# An antibody Fv against a Parcubacteria WYL domain-containing protein

Target, the WYL domain-containing protein: MNNEQILIEAIDNRRLVNFSYENQPIRRAAPHAIYISTAGNKNLDAYQFDGYSQSGNLPDWRNFLLDKIQSLEISTENFEIARGYKSHSPKYNRSIHKI

Starting Fv: VH: EVQLVESGGGLVQPGGSLRLSCAASGFTFSTYAMSWVRQAPGKGPEWVANIMSKTGLTHYVDSVKGRFTISRDNAKNSLYLQMNSLRAEDTAVYYCAREQRRSNYFAYWGQGTLVTVSS VL: DIQMTQSPSSLSASVGDRVTVTCRASEFILKHLNWYQQKPGKAPKVLIYAADNLQSGVPSRFSGSGSGTDFTLTISSLQPEDFATYYCQQFKREPWTFGQGTKLEIK

In silico complex, binder last:
Amino acid sequence: MNNEQILIEAIDNRRLVNFSYENQPIRRAAPHAIYISTAGNKNLDAYQFDGYSQSGNLPDWRNFLLDKIQSLEISTENFEIARGYKSHSPKYNRSIHKI
Amino acid sequence: EVQLVESGGGLVQPGGSLRLSCAASGFTFSTYAMSWVRQAPGKGPEWVANIMSKTGLTHYVDSVKGRFTISRDNAKNSLYLQMNSLRAEDTAVYYCAREQRRSNYFAYWGQGTLVTVSS
Amino acid sequence: DIQMTQSPSSLSASVGDRVTVTCRASEFILKHLNWYQQKPGKAPKVLIYAADNLQSGVPSRFSGSGSGTDFTLTISSLQPEDFATYYCQQFKREPWTFGQGTKLEIK
Repeated sequence: MNNEQILIEAIDNRRLVNFSYENQPIRRAAPHAIYISTAGNKNLDAYQFDGYSQSGNLPDWRNFLLDKIQSLEISTENFEIARGYKSHSPKYNRSIHKI
Repeated sequence: EVQLVESGGGLVQPGGSLRLSCAASGFTFSTYAMSWVRQAPGKGPEWVANIMSKTGLTHYVDSVKGRFTISRDNAKNSLYLQMNSLRAEDTAVYYCAREQRRSNYFAYWGQGTLVTVSS
Repeated sequence: DIQMTQSPSSLSASVGDRVTVTCRASEFILKHLNWYQQKPGKAPKVLIYAADNLQSGVPSRFSGSGSGTDFTLTISSLQPEDFATYYCQQFKREPWTFGQGTKLEIK
């Protein structure tokens, strides 16, 4: 099961996810959109609630490259659509799956 | 019209096994998470287990972990619950229920199948 | 596990009455709460989802409110078909848990 398929299911069921990014400690976040960036990479926009953060500014939005996501697991906990989510943003013009 | 029809209930002694089935129709079964919900006589409903549609990820209430196994066959539009090591407290009507996407409520339930665990 | 406590456990009322049933969660669940009606011998039927959204086909005399830990189901003018048991159910975190029920009886 690849990251894209797991994230599609989490988004459809409004489930939080836990994952490591770039071999860093686990993060917990609400996935909202999977899309292809202007650089051609698959990205996830997620609202991160806790876990590893270099900046320490949580909760907040983060962008993740799908191919750098590791140990991805669907949580037993649901989320509400986070404040600041703009489903019609031009950044999602090439969406794979989003809210 | 969405239909969910449970079968496989009956009388069984403690320590016994039963396999419940749920036949689904009227919707694209393979796109919905599905649950078993049970209700003991005179009690409120209790969620038992679910299975996700894409990943097949399963979760269980603690009282049935290691004894019950939820499964699905998307080609046959069918949901199953294998119940082993049954106990008197497992006595209930067992419902097949479809989890609604995005809000996780049960809009569609079967009529239920009665499981009685008694000596 | 998140425990759901309903109040009252039973209630007697007359046709035409306005009725409220409450549900309290043991922890903060935002609006992740549903209300169901159940009549004897039948499966539960959803009335309200996500605290305050009326399910399609449910009469407008039913309404839900609340957020966080305290939630209310209101029936604005009771009808004969509303005498049933009412359950709340949280969907914030598995295991999904139901309240003990509120039985609404004819007075």

The site joined a helix of the target, carrying Gln5 to Asn13, with the neighboring Arg14 and Arg15, strand residue Ile74 and the Thr76–Glu80 loop. The antibody's heavy chain faced the helix, and its light chain followed the loop.

All structures and binding changes described here were predicted by computation, not observed. Numbering is sequential along each chain, and residues without a heavy-chain or light-chain label are the target's. Each mutant was made from, and compared with, the best design so far, called the reference.

## CDR-H2 on the helix

The first mutant combined heavy-chain p.Thr55Arg + p.Arg102Lys with light-chain p.Arg93Phe. Heavy-chain Thr55 had hydrogen-bonded to Glu9, heavy-chain Arg102 had paired backbones with Asp12, and light-chain Arg93 had skimmed Thr76 and Glu77. The predicted verdict was severe impairment. No reliable complex emerged, though a long arginine might have fitted poorly where threonine held Glu9.

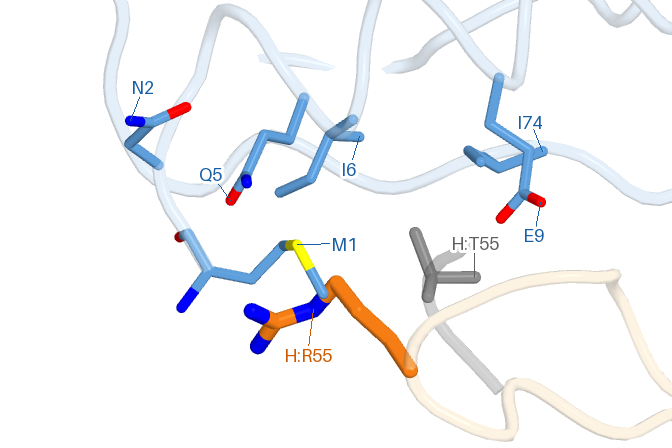
Heavy-chain p.Thr55Arg laid onto the reference pose near Met1, Ile6 and Glu9, with the old side chain gray, the new one orange and target residues blue. The close-ups each come from a single predicted structure, whose polar contacts are dashed; the discussion ignores those that don't recur across predictions.

## The light chain along the Thr76–Glu80 loop

Heavy-chain p.Arg101Tyr came with light-chain p.Leu30Asn + p.Lys92Val. Heavy-chain Arg101 had grazed Asp12. Light-chain Leu30 had rested against Glu80, while light-chain Lys92 had formed a salt bridge with Glu77 and hydrogen-bonded to Asn78. The mutant was flagged as probably far looser than the reference. Its placement was uncertain, but valine's inability to pair with Glu77 offered one explanation.

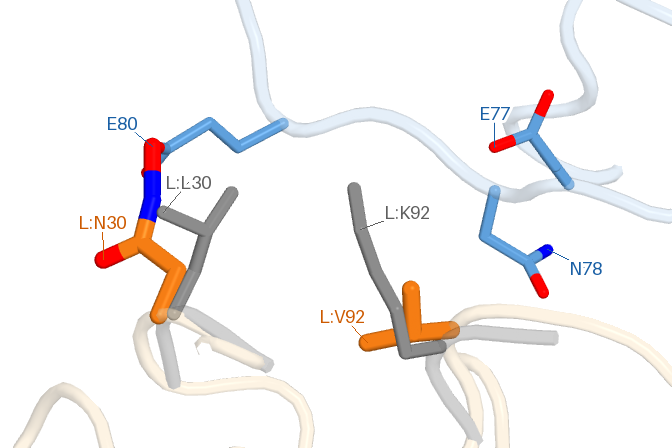
Light-chain p.Lys92Val + p.Leu30Asn beside Glu77, Asn78 and Glu80.

Heavy-chain p.Asn50Arg + p.Thr55Ser and light-chain p.His32Tyr + p.Lys92Leu altered, respectively, a faint contact with Arg15, the hold on Glu9, packing against Glu80 and the Glu77 salt bridge. Introduced into the reference, they produced a large predicted loss in binding. No dependable pose was found. Removing the lysine's charge and bringing arginine near Arg15 were both plausible costs.

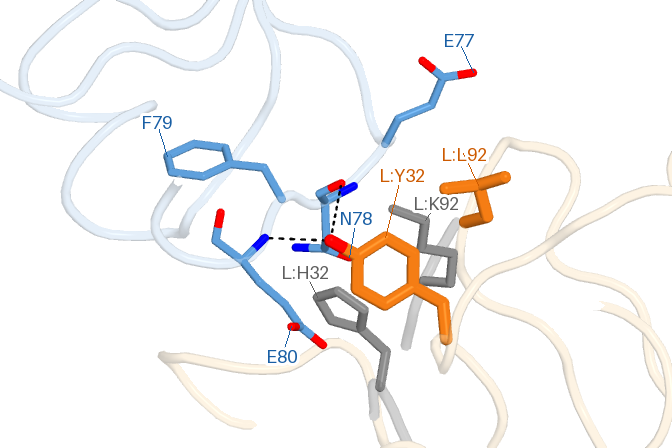
Light-chain p.His32Tyr + p.Lys92Leu along Glu77 to Glu80.

Heavy-chain p.Arg101Lys and light-chain p.Arg93Lys + p.Glu94Asp preserved every charge. Both arginines had been peripheral, whereas light-chain Glu94 had salt-bridged Arg15 and paired backbones with Thr76. The computed verdict was strong impairment. Without a trustworthy structure, the cause remained unexplained.

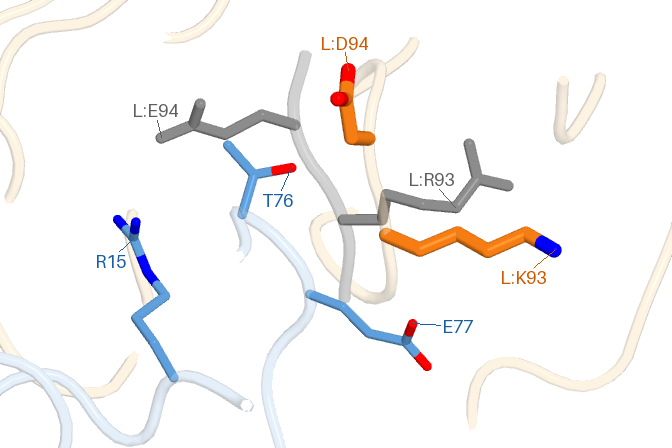
Light-chain p.Glu94Asp + p.Arg93Lys near Arg15, Thr76 and Glu77.

Next came heavy-chain p.Ser53Arg + p.Arg101Asn with light-chain p.Leu30Ile + p.Lys92Val. Heavy-chain Ser53 had hydrogen-bonded to Glu9, and the other residues had met Asp12, Glu80 and Glu77, respectively. This mutant was expected to bind far more loosely and could not be placed reliably. Crowding at the helix may have compounded the missing charge opposite Glu77.

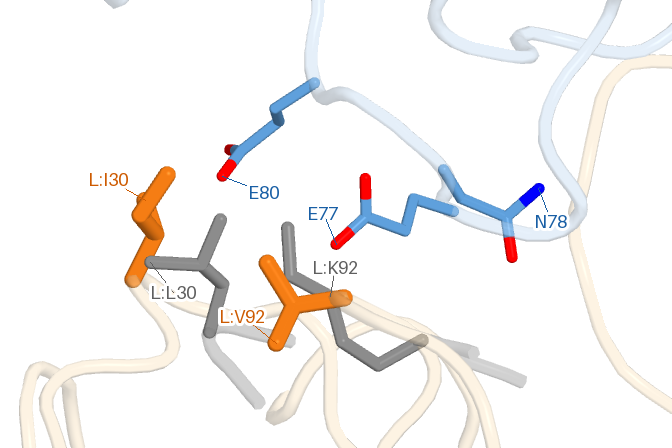
Light-chain p.Lys92Val + p.Leu30Ile facing Glu77, Asn78 and Glu80.

Heavy-chain p.Met52Ala accompanied light-chain p.His32Tyr + p.Lys92Tyr + p.Arg93Ala. Heavy-chain Met52 had lain against Glu9, Arg15 and Ile74, and the light-chain residues had lined the Thr76–Glu80 loop. The set produced a steep loss in predicted binding, with no convincing complex. Alanine probably left a gap, and tyrosine could not replace the salt bridge.

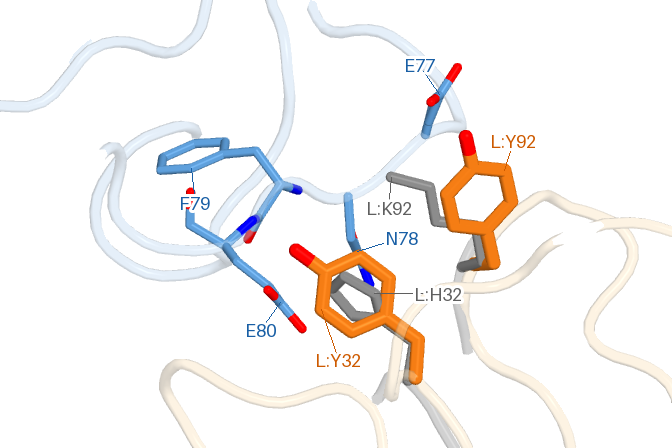
Light-chain p.Lys92Tyr + p.His32Tyr laid onto the reference pose along Glu77 to Glu80.

## Across the site, from Gln5 to Glu80

Heavy-chain p.Lys54Arg + p.Arg101Lys was combined with light-chain p.Glu94Leu. Heavy-chain Lys54 had leaned on Ile8 and Glu9, heavy-chain Arg101 had brushed Asp12, and light-chain Glu94 had engaged Arg15 and Thr76. The predicted verdict was improvement, and this mutant became the reference. Heavy-chain Arg54 added a hydrogen bond to Gln5, perhaps through its longer reach. Light-chain Leu94 kept the Thr76 contacts, suggesting that the Arg15 salt bridge was dispensable.

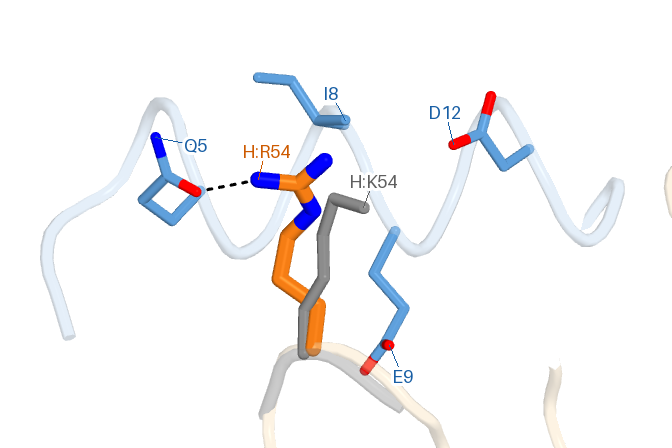
Heavy-chain p.Lys54Arg beside Gln5, Ile8, Glu9 and Asp12.

In heavy-chain p.Ala33Pro + p.Leu57Ile with light-chain p.Phe91Leu + p.Arg93Lys, most of the replaced residues had only skirted the target, although the backbone of light-chain Phe91 had bonded to Asn78. The mutant was flagged as probably much looser. Its contacts were essentially unchanged and did not explain the result.

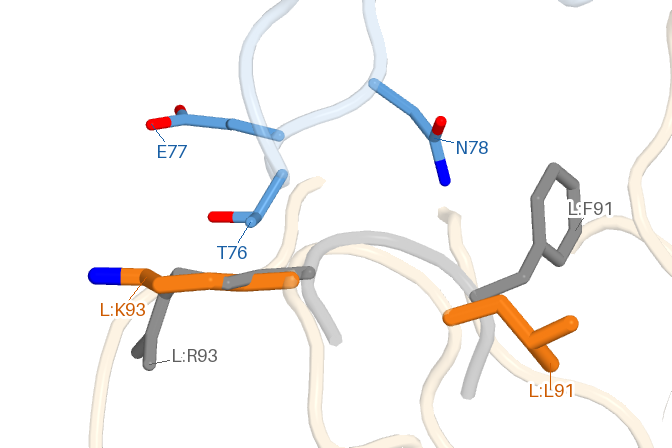
Light-chain p.Arg93Lys + p.Phe91Leu near Thr76, Glu77 and Asn78.

Light-chain p.Arg93Asp + p.Leu94Lys replaced an arginine at the margin of Thr76 and Glu77 and a leucine backbone-bonded to Thr76. Introduced into the reference, the pair produced a large computed loss in binding. The aspartate hydrogen-bonded to Thr76 but sat near Glu77, while the lysine approached Arg15 and lost the backbone bond. Repulsion between like charges probably unsettled the loop.

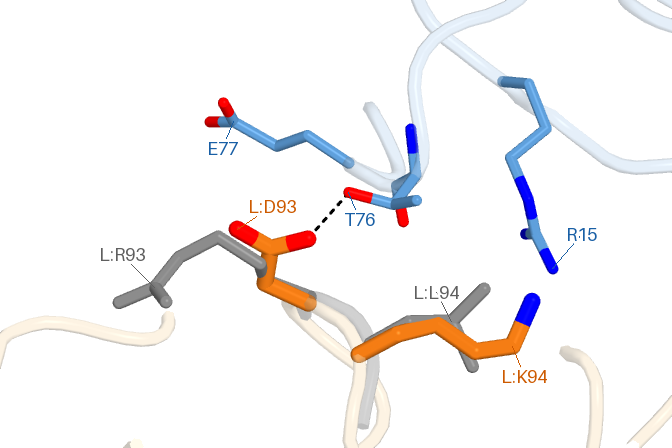
Light-chain p.Arg93Asp + p.Leu94Lys opposite Arg15, Thr76 and Glu77.

Heavy-chain p.Ser53Gly was paired with light-chain p.His32Leu. The serine's backbone had bonded to Glu9, and the histidine had covered Asn78, Phe79 and Glu80. The modelled verdict was improvement, and both substitutions entered the reference. Glycine kept the bond, which needed no side chain, and leucine still met Asn78 and Glu80. Heavy-chain Lys101 gained a salt bridge with Asp12, possibly outweighing contacts that light-chain Lys92 gave up.

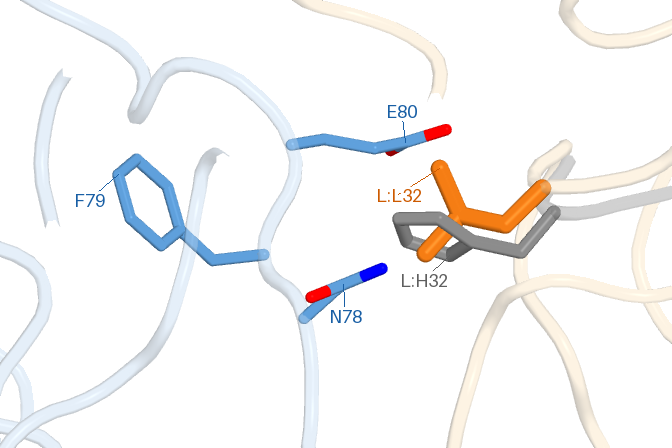
Light-chain p.His32Leu against Asn78, Phe79 and Glu80.

Heavy-chain p.Thr55Arg returned with light-chain p.Trp96Tyr. The threonine had touched Ile6 and bonded to Glu9, while the tryptophan had grazed Arg15, Thr76 and Asn78. The mutant was flagged as probably looser than the reference. Tyrosine gained a hydrogen bond to Asn78, but arginine lay against Met1 and Ile6 and abandoned Glu9. Neighboring bonds to Gln5 and Asp12 also vanished, suggesting a poorer seat on the helix.

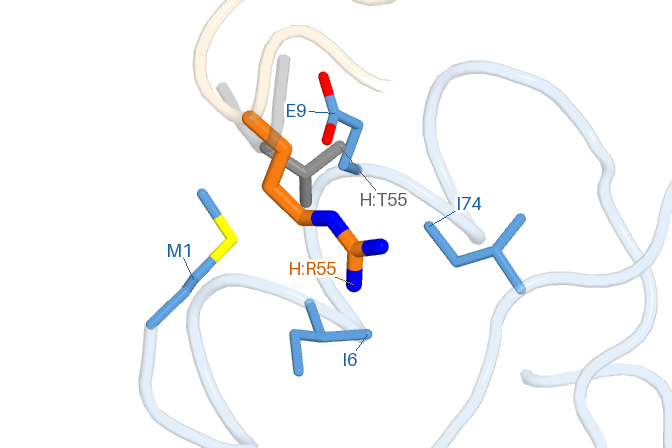
Heavy-chain p.Thr55Arg among Met1, Ile6, Glu9 and Ile74.

## The heavy chain around Glu9 and Asp12

Heavy-chain p.Met52Tyr + p.Gly53Tyr + p.His59Asp + p.Arg102Trp changed two residues adjoining Glu9, one just reaching Arg15 and Thr76, and one contacting Asp12 and Arg14. Together they produced a large loss in predicted binding. No credible pose resulted, perhaps because the aromatic rings were too bulky for this close approach.

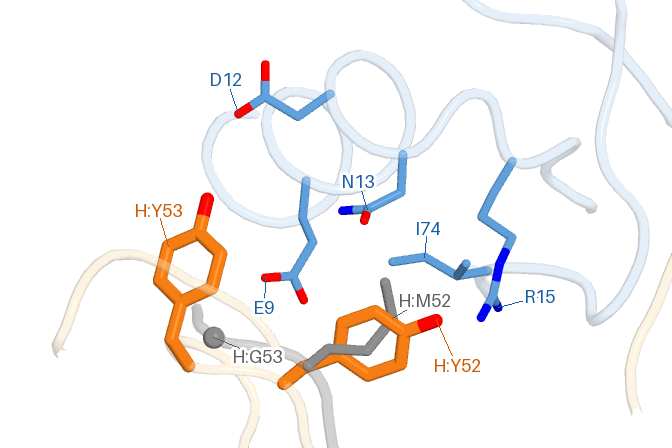
Heavy-chain p.Met52Tyr + p.Gly53Tyr laid onto the reference pose near Glu9, Asp12, Asn13 and Arg15.

Heavy-chain p.Arg54Met + p.Thr55Pro replaced residues that had both hydrogen-bonded to Glu9, the arginine also reaching Gln5. The computed verdict was severe impairment. Those bonds disappeared, along with the Asp12 salt bridge. Proline has neither a backbone NH nor a hydroxyl to offer a carboxylate, which probably contributed.

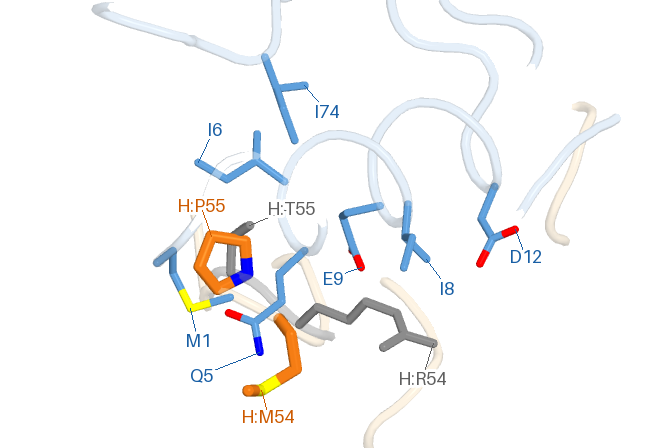
Heavy-chain p.Arg54Met + p.Thr55Pro near Met1, Gln5, Ile6 and Glu9.

Heavy-chain p.Met52Leu + p.Arg102Leu + p.Asn104Leu came with light-chain p.Lys31Ser. The methionine had touched Glu9, Asn13 and Arg15, and the arginine had sat close to the like-charged Arg14. The asparagine had bonded to Asn13 and Asn78, and the lysine's backbone to Glu80. Flagged as probably tighter, this mutant became the reference. Heavy-chain Leu102 kept the Asp12 backbone bond, added one to Arg14 and nestled against Ile11 and Ile99. Heavy-chain Leu104 met Arg14 and Asn78, heavy-chain Leu52 reached Ile74, and the serine retained Glu80. Exchanging repulsion for nonpolar packing probably helped, though no substitution was tested alone.

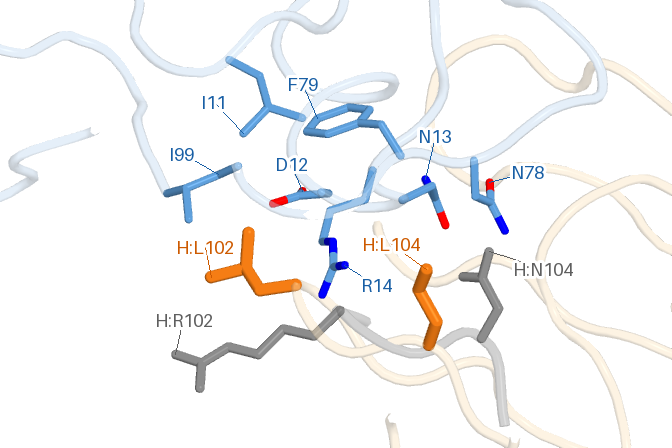
Heavy-chain p.Arg102Leu + p.Asn104Leu among Ile11, Asp12, Arg14, Asn78 and Ile99.

Heavy-chain p.Leu52Val + p.Gly53Ile + p.Lys101Tyr and light-chain p.Leu30Val altered, respectively, contacts with Glu9 and Ile74, a bond to Glu9, and packing against Asp12 and Glu80. Introduced into the reference, they produced a large predicted loss in binding. Tyrosine bonded to Asp12, but heavy-chain Val52 lost Ile74 and heavy-chain Ile53 lost Glu9. Heavy-chain Arg54 traded Gln5 for Asp12, suggesting that the branched side chains had displaced CDR-H2.

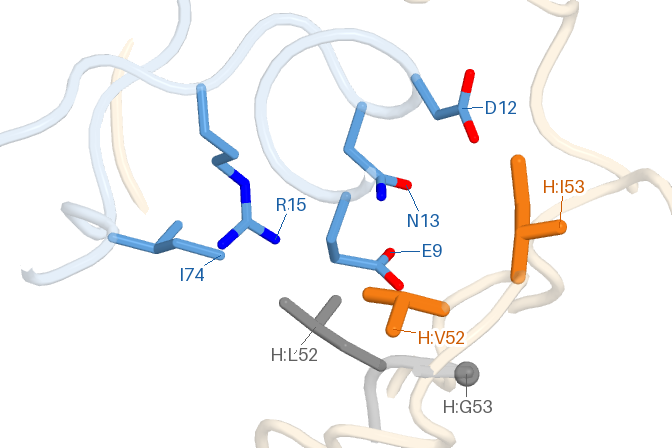
Heavy-chain p.Leu52Val + p.Gly53Ile near Glu9, Asp12, Asn13 and Ile74.

Heavy-chain p.Arg54Lys was combined with light-chain p.Ser31Lys + p.Trp96His. The arginine had engaged Gln5, Ile8 and Glu9, the serine Glu80, and the tryptophan Asn78. The predicted verdict was no appreciable change, so the reference stood. The Gln5 bond was lost and histidine only brushed Asn78, but both lysines kept their positions' backbone bonds, which may have mattered more.

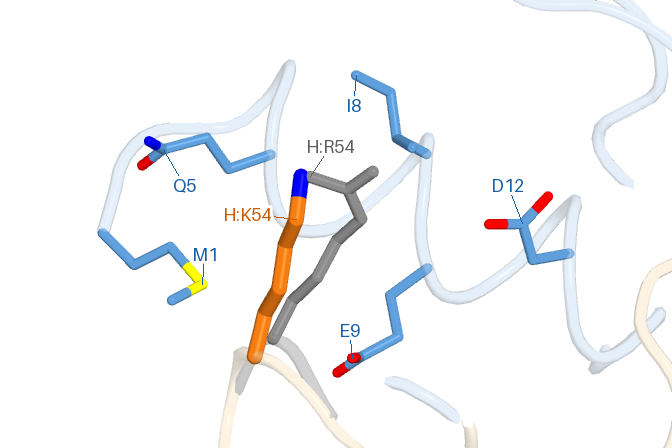
Heavy-chain p.Arg54Lys beside Met1, Gln5, Ile8 and Glu9.

## What the target asked of a binder

The best design carried heavy-chain p.Met52Leu + p.Ser53Gly + p.Lys54Arg + p.Arg101Lys + p.Arg102Leu + p.Asn104Leu and light-chain p.Lys31Ser + p.His32Leu + p.Glu94Leu. It was predicted to bind far better than the starting Fv, with a confidently modelled interface.

Final Fv: VH: EVQLVESGGGLVQPGGSLRLSCAASGFTFSTYAMSWVRQAPGKGPEWVANILGRTGLTHYVDSVKGRFTISRDNAKNSLYLQMNSLRAEDTAVYYCAREQKLSLYFAYWGQGTLVTVSS VL: DIQMTQSPSSLSASVGDRVTVTCRASEFILSLLNWYQQKPGKAPKVLIYAADNLQSGVPSRFSGSGSGTDFTLTISSLQPEDFATYYCQQFKRLPWTFGQGTKLEIK

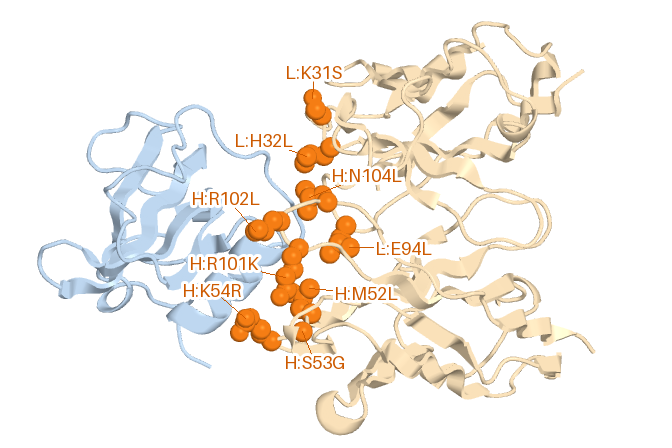
The final complex, with the target pale blue, the Fv pale orange and side chains that differ from the start as orange spheres.

On the helix, the predictions favored surrounding Glu9 with hydrogen bonds from heavy-chain positions 53 to 55: a minimal residue at 53, arginine or lysine at 54 and threonine at 55. They favored leucine at heavy-chain 52, 102 and 104, covering Ile74, Ile11, Ile99 and Arg14, with heavy-chain Lys101 beside Asp12.

Along the loop, they favored backbone bonds to Thr76, Asn78 and Glu80, light-chain Lys92 opposite Glu77, and leucine at light-chain 32 and 94. Mutants fared poorly when they put bulk at heavy-chain 53, replaced heavy-chain Thr55 or light-chain Lys92, or set like charges against Arg15 and Glu77. Because substitutions always came in groups, these preferences for single positions remained inferences.